# Substitutions in a minibinder against a DUF3284 domain-containing protein

Target, a DUF3284 domain-containing protein from Breznakia: MIVKKELHVSDKEFFDYILNNLHKELKRIVSRNIKRSDIKEGYTFVKRYKQGNATIEIDCKIEELDIPKAYKLVMSTPKTDQIIAHRVTKIDDDHIELEYEEDVISKSLYVKLNKFFKGSSARKKMEKTLDMLEFEIISKKK

Starting binder, 69 residues: NSSSSSESDDEVVDDPETDALVDEILELTFEMMDSGVPDPEKIARIRELLSQLNIANQRVIIMVVYNYL

In silico complex, binder last:
Amino acid sequence: MIVKKELHVSDKEFFDYILNNLHKELKRIVSRNIKRSDIKEGYTFVKRYKQGNATIEIDCKIEELDIPKAYKLVMSTPKTDQIIAHRVTKIDDDHIELEYEEDVISKSLYVKLNKFFKGSSARKKMEKTLDMLEFEIISKKK
Amino acid sequence: NSSSSSESDDEVVDDPETDALVDEILELTFEMMDSGVPDPEKIARIRELLSQLNIANQRVIIMVVYNYL
């Protein structure tokens, strides 16, 4: 799934919001002592989920971090990669074009997952999420 | 037929029970995405359905679906 959307925020504001949220998440799941400066291209971490009596581990890597242009995260299991990518084109000082990509590369359940990501519901949810993100950034400026 | 490429059977192994479990998980996820409202009963149902999948399929579904919950 690829979503292209214009946001009425600066490239710096967009990436500050994204990285602040990532930093907060990493402090919860990795270590409360993680500094914003520790978050660099190539950084790896593990997300863990309790599911019944099992702990599900998902390996994560920041594949690309080129502020304020690009941020790409790869989440992996033995047979499946999920890619989440952001690419930003600056339109002017208060306006960007965001290209958001979410793809799954898997032979396991691929048909069902591909149908899910290419469906209009997933696209609409992401578009609403980006609208909410824009609103939060604009609101915090004040 | 082209599906006779049996050397790739492990790519798409859709036994009817696994197929039905995954369909119901995705349907419940779509319902919550469309409504925009978290539903604890649907979340609990998704967790129950996940427990009936093998670990490999649980990992894939959790990785993909929980971003939308």
């Amino acid at each position: 799934m690829i979503v292209k959307k214009e946001l009425h925020v600066s490239d710096k504001e967009f990436f500050d919001y994204i990285l602040n949220n990532l930093h907060k998440e990493l402090k919860r799941i990795v270590s409360r002592n993680i500094k914003r400066s520790d978050i660099k291209e190539g950084y790896t971490f593990v997300k863990r989920y309790k599911q019944g009596n099992a702990t599900i581990e998902i390996d994560c890597k920041i594949e690309e971090l080129d502020i304020p242009k690009a941020y790409k995260l790869v989440m992996s299991t033995p047979k499946t990669d999920q890619i989440i990518a952001h690419r930003v084109t600056k339109i002017d000082d208060d306006h960007i074009e965001l290209e958001y990509e979410e793809d799954v590369i898997s032979k396991s359940l691929y048909v069902k997952l591909n149908k899910f990501f290419k469906g209009s519901s997933a696209r609409k949810k992401m578009e609403k999420t980006l609208d909410m993100l824009e609103f939060e950034i604009i609101s915090k400026k004040k | 037929n082209s599906s006779s490429s049996s050397e790739s059977d492990d790519e798409v192994v859709d036994d009817p029970e696994t197929d039905a479990l995954v369909d119901e998980i995705l349907e419940l996820t779509f319902e919550m995405m469309d409504s925009g409202v978290p539903d604890p009963e649907k979340i609990a149902r998704i967790r129950e359905l996940l427990s009936q999948l093998n670990i490999a399929n649980q990992r894939v579904i959790i990785m993909v679906v929980y971003n939308y919950l």

The target site has a helical part, including K112, L113, F116, F117, S121 and K125, and a strand part, including Y49, Q51, I56 and M75, with loop residues such as L109 nearby. Binder helix 1 lies against the helical part, helix 2 meets target Q51, and helix 3 spans both parts.

All structures and binding effects described here are computed, not measured. Each round alters the parent sequence, the best design up to that point.

## Helix 3 and the target's helical face

Round 1 combines D19→L and Y68→A, and the predicted verdict is an equivalent binder. Binder D19 gives up its salt bridge to target K112, and Y68 its hydrogen bond to target E102 and packing against F116, F117 and K125. Neither replacement makes a steady contact, so these interactions may be dispensable, or the effects may cancel. The parent sequence is kept.

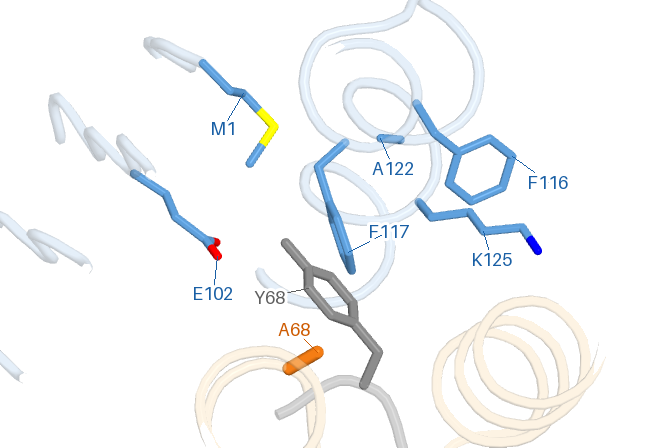
Y68→A near target E102, F116, F117 and K125, with the old side chain gray, the new one orange and target residues blue. Here and below, any dashes link polar atoms that lie close in one sampled model; the description keeps to bonds found in a majority of the models.

In round 2, E11→Y with M63→S leaves a weaker predicted binder, which is discarded. Binder loop residue E11 only grazes the target, whereas M63 in helix 3 nestles among target I58, M75, S76, T77, T80 and Q82. The variant has no reliable docked structure, plausibly because serine cannot fill that space.

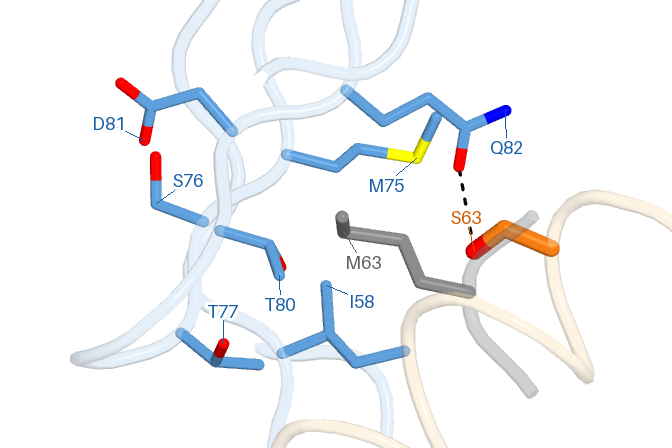
M63→S among target I58, M75, T77, T80 and Q82.

In round 3, L26→F with S51→D gains predicted strength and becomes the parent sequence. Binder F26 meets target K112 and F116 as leucine did, but offers an aromatic surface. In helix 2, binder D51 hydrogen-bonds to target Q51, which serine hardly reached. Either substitution could account for the gain.

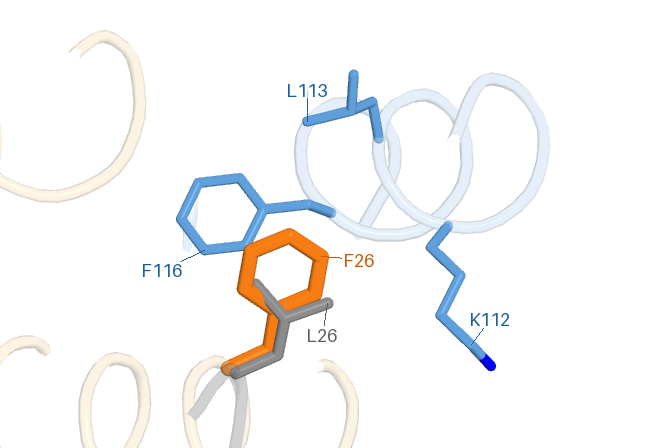
L26→F beside target K112, L113 and F116.

With D34→L in round 4, the binder is predicted to bind less avidly, and the substitution is dropped. Binder D34 hydrogen-bonds to target S121, which a leucine side chain cannot do. That may explain why the variant cannot be placed with confidence.

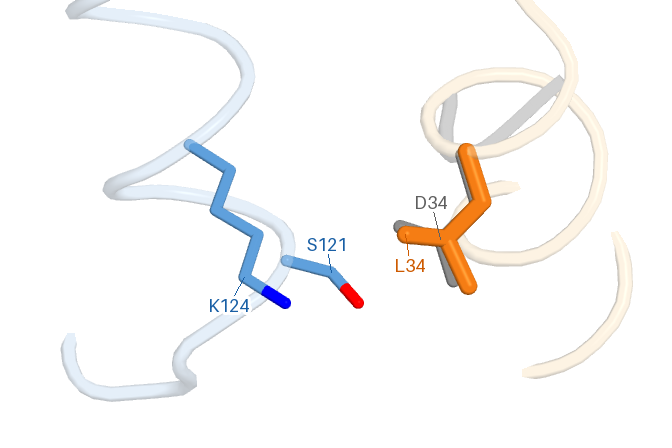
D34→L near target S121 and K124, overlaid on the earlier design's pose.

Round 5 pairs F26→D with R47→N, giving a severely impaired binder in the prediction. No dependable pose emerges, and the pair is rejected. Aspartate would put a charge where binder F26 covers target F116. Binder R47 bonds to target Q51 through the backbone, so the cost of asparagine is harder to judge.

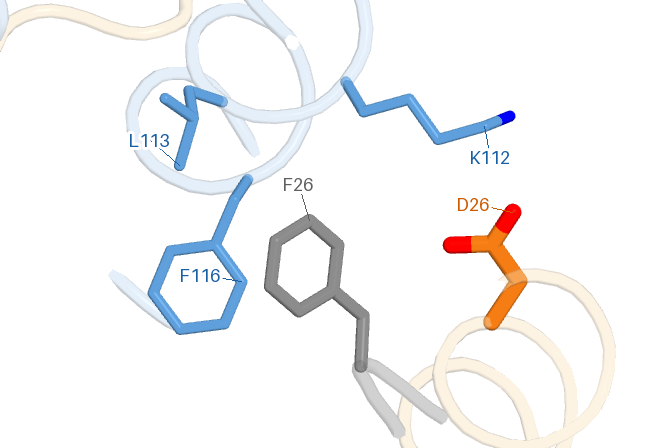
F26→D near target K112, L113 and F116, overlaid on the earlier design's pose.

In round 6, R59→S and M63→S leave the binder weaker in the model and are not retained. Binder R59 lies against target I56 and T77, adjoining the M63 site. Two short serines probably underfill this surface, and the binding mode becomes uncertain. M63→S is common to two weaker variants but is never tested alone.

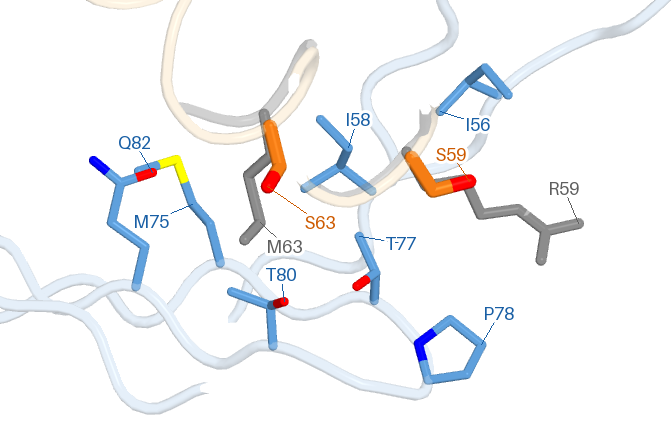
R59→S and M63→S facing target I56, I58, M75, T77 and T80.

Round 7 tests Y68→A alone, and the computed interaction strengthens, making this the parent sequence. The hydrogen bond to target E102 disappears, but binder A68 touches target F116 and bonds to K125 through its backbone. Binder N67 also gains packing on target M75. A smaller residue may let the end of helix 3 settle better. In hindsight, D19→L may have masked this benefit in round 1, although the parent also differed.

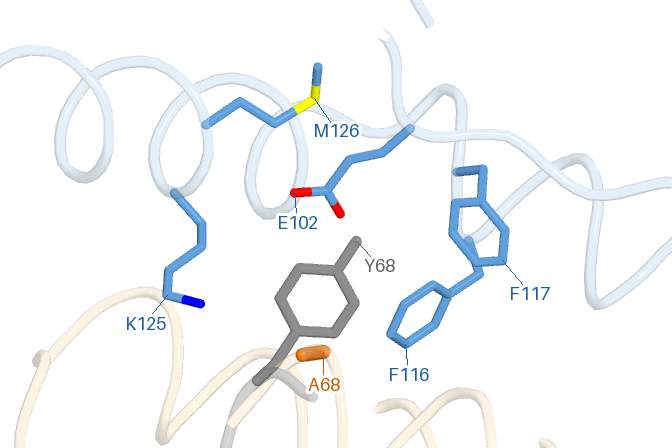
Y68→A beside target E102, F116, F117 and K125.

## Contacts around target K112 and L109

With D23→E and I62→V in round 8, the binder is expected to bind less avidly, so the parent sequence stands. Binder E23 keeps the salt bridge to target K112 but loses the accompanying packing. Binder V62 retains target Y49 and I56 but no longer reaches Q51. Even conservative substitutions appear able to loosen the fit.

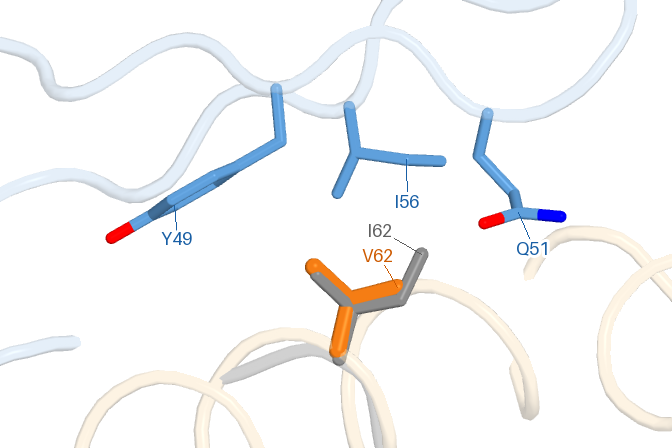
I62→V beside target Y49, Q51 and I56.

Round 9 introduces D19→Y and V60→N, which are predicted to impair binding and are set aside. Binder Y19 rests on target K112 without the salt bridge. Binder N60 exchanges valine's packing on target T80 and L113 for contact with K79 and a hydrogen bond to S108. The new bond apparently does not repay the lost charge pairing and nonpolar contact.

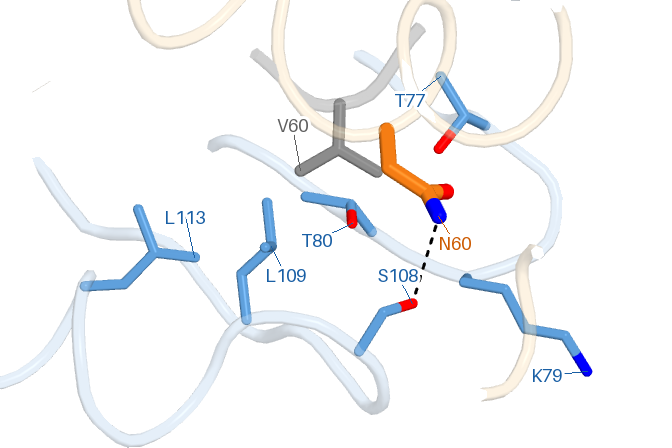
V60→N among target K79, T80, S108 and L113.

In round 10, V22→L with R47→M leaves a much weaker predicted binder, and neither is kept. Leucine may crowd the spot where binder V22 meets target L109 and K112. Methionine lacks the polar tip with which binder R47 can reach the backbone of target K50. With no trustworthy pose, both explanations remain tentative.

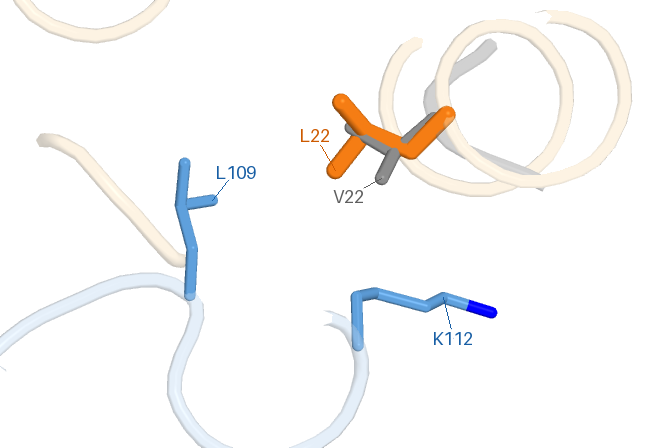
V22→L beside target L109 and K112.

In round 11, F26→W sharply reduces the modelled strength of the interaction and is rejected. Binder F26 fits against target K112 and F116, whereas the tryptophan variant finds no convincing placement. The site accommodates leucine and phenylalanine, so the double ring is probably too bulky.

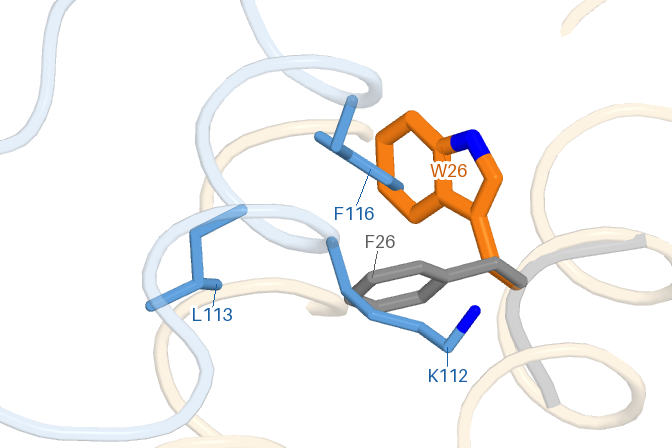
F26→W near target K112, L113 and F116, overlaid on the earlier design's pose.

## The Q51 strand and the interface margins

With Q58→E and Y66→W in round 12, the binder is predicted to bind far less avidly, and the parent sequence remains. Binder Q58 only brushes target Q51 and I56, while Y66 rests on target Y49. The variant's pose is unresolved, and either the added charge or the larger ring could be responsible.

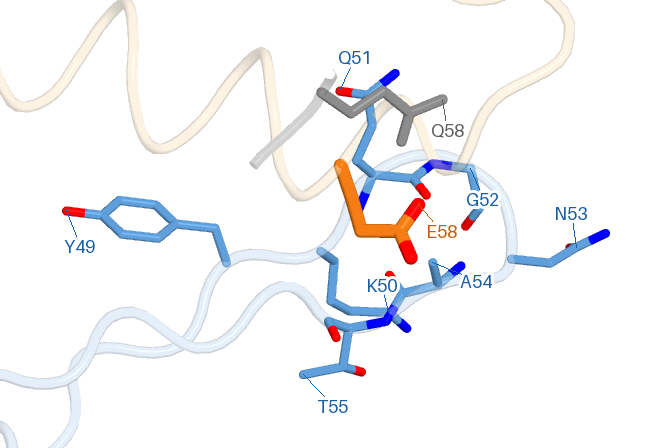
Q58→E near target Q51, G52 and A54, overlaid on the earlier design's pose.

Round 13 makes D14→I, for which the computed verdict is an impaired binder. Binder loop residue D14 has no steady target contact, while isoleucine reaches target L109, and binder N57 gains a hydrogen bond to target S108. These additions do not explain the decline, and the substitution is dropped.

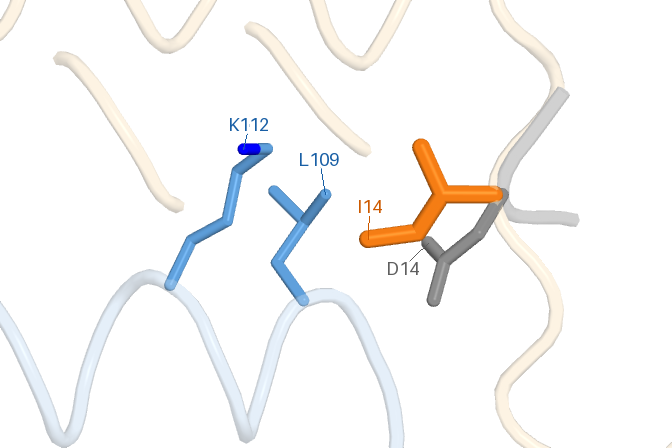
D14→I near target L109 and K112.

In round 14, L50→D leaves a far weaker binder in the prediction and is discarded. Binder L50 lies against target Q51, and the aspartate variant does not dock reliably. Leucine may supply both a nonpolar surface for the glutamine and support for the binder's own helical packing.

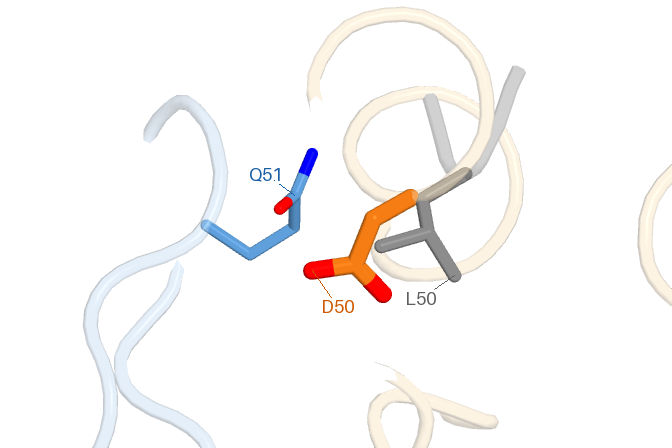
L50→D near target Q51, overlaid on the earlier design's pose.

In round 15, T29→L with D51→H loses a great deal of predicted strength and is not carried forward. Binder T29 touches target F116, and binder D51 hydrogen-bonds to target Q51. Both replacements are larger and might disturb these fits, but the variant's arrangement is too uncertain to say which matters.

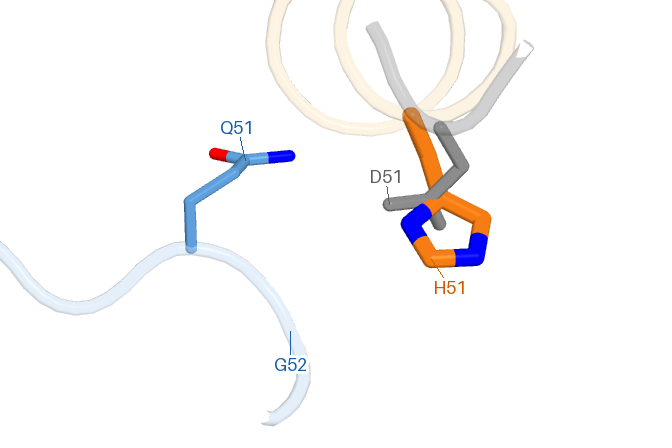
D51→H near target Q51 and G52.

## The F116 and L113 surface

With F30→E in round 16, the binder is predicted to bind more avidly, and the variant becomes the parent sequence. Binder E30 contacts target F116 and S121 as phenylalanine did, and binder M33 regains its packing on F116. Removing the ring may make room for M33. A negative charge could also suit this lysine-rich face, although no new salt bridge appears.

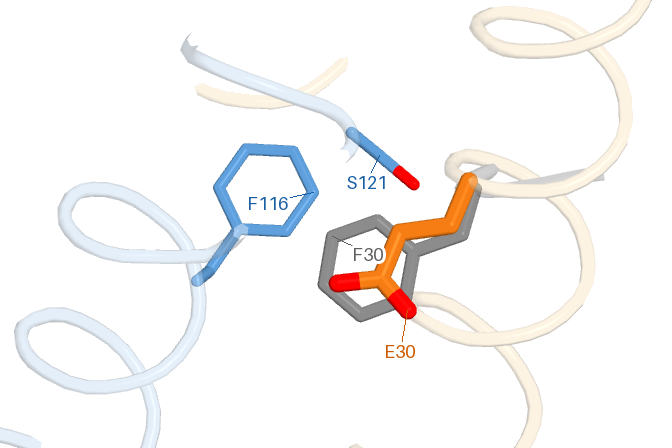
F30→E beside target F116 and S121.

Round 17 combines V60→I and Y66→M, which are predicted to improve binding and are both adopted. Binder I60 keeps target T80 and L113 and adds L109, consistent with a slightly larger nonpolar group filling the site better. Binder M66 replaces tyrosine against target Y49. Their separate contributions are unknown.

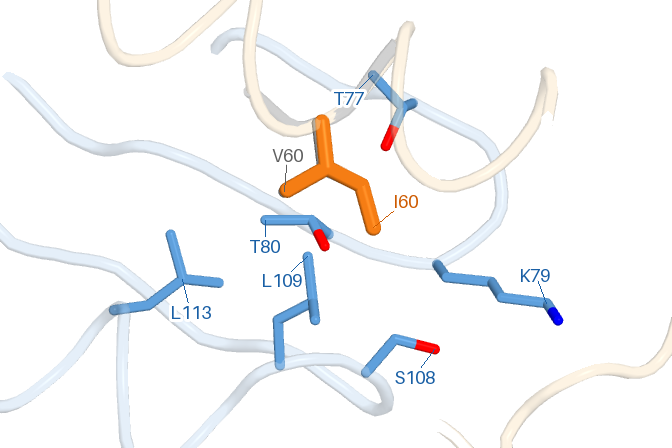
V60→I among target T80, L109 and L113.

## The resulting interface

The best design carries L26→F, F30→E, S51→D, V60→I, Y66→M and Y68→A. It has a confidently modelled interface and is predicted to bind far better than the starting binder.

Final binder: NSSSSSESDDEVVDDPETDALVDEIFELTEEMMDSGVPDPEKIARIRELLDQLNIANQRIIIMVVMNAL

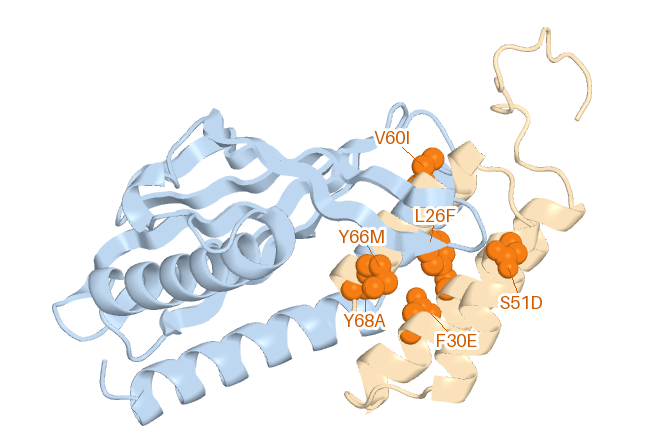
The final complex, with the target pale blue, the binder pale orange and the side chains that differ from the start as orange spheres.

The predictions favor a nonpolar center on binder helix 3: I60 against target T80, L109 and L113, I62 against Y49 and I56, M63 against I58 and M75, and the untested V64 against F116 and F117. The helix does better ending with alanine than tyrosine at 68, and methionine is accommodated at 66.

On binder helix 1, the models favor phenylalanine at 26 and glutamate at 30 beside target F116, with aspartates at 19 and 23 facing target K112 and at 34 bonding to S121. On helix 2, binder R47, L50 and D51 surround target Q51. Several of these preferences rest only on paired substitutions.

The predictions argue most directly against tryptophan at binder position 26, aspartate at 50, and nonpolar replacements for D14 or D34. Paired substitutions also caution against small polar residues at 60 and 63 and against replacing R47. Overall, the modelled target prefers closely sized nonpolar side chains bordered by polar partners, and extra contacts alone are no assurance of a better binder.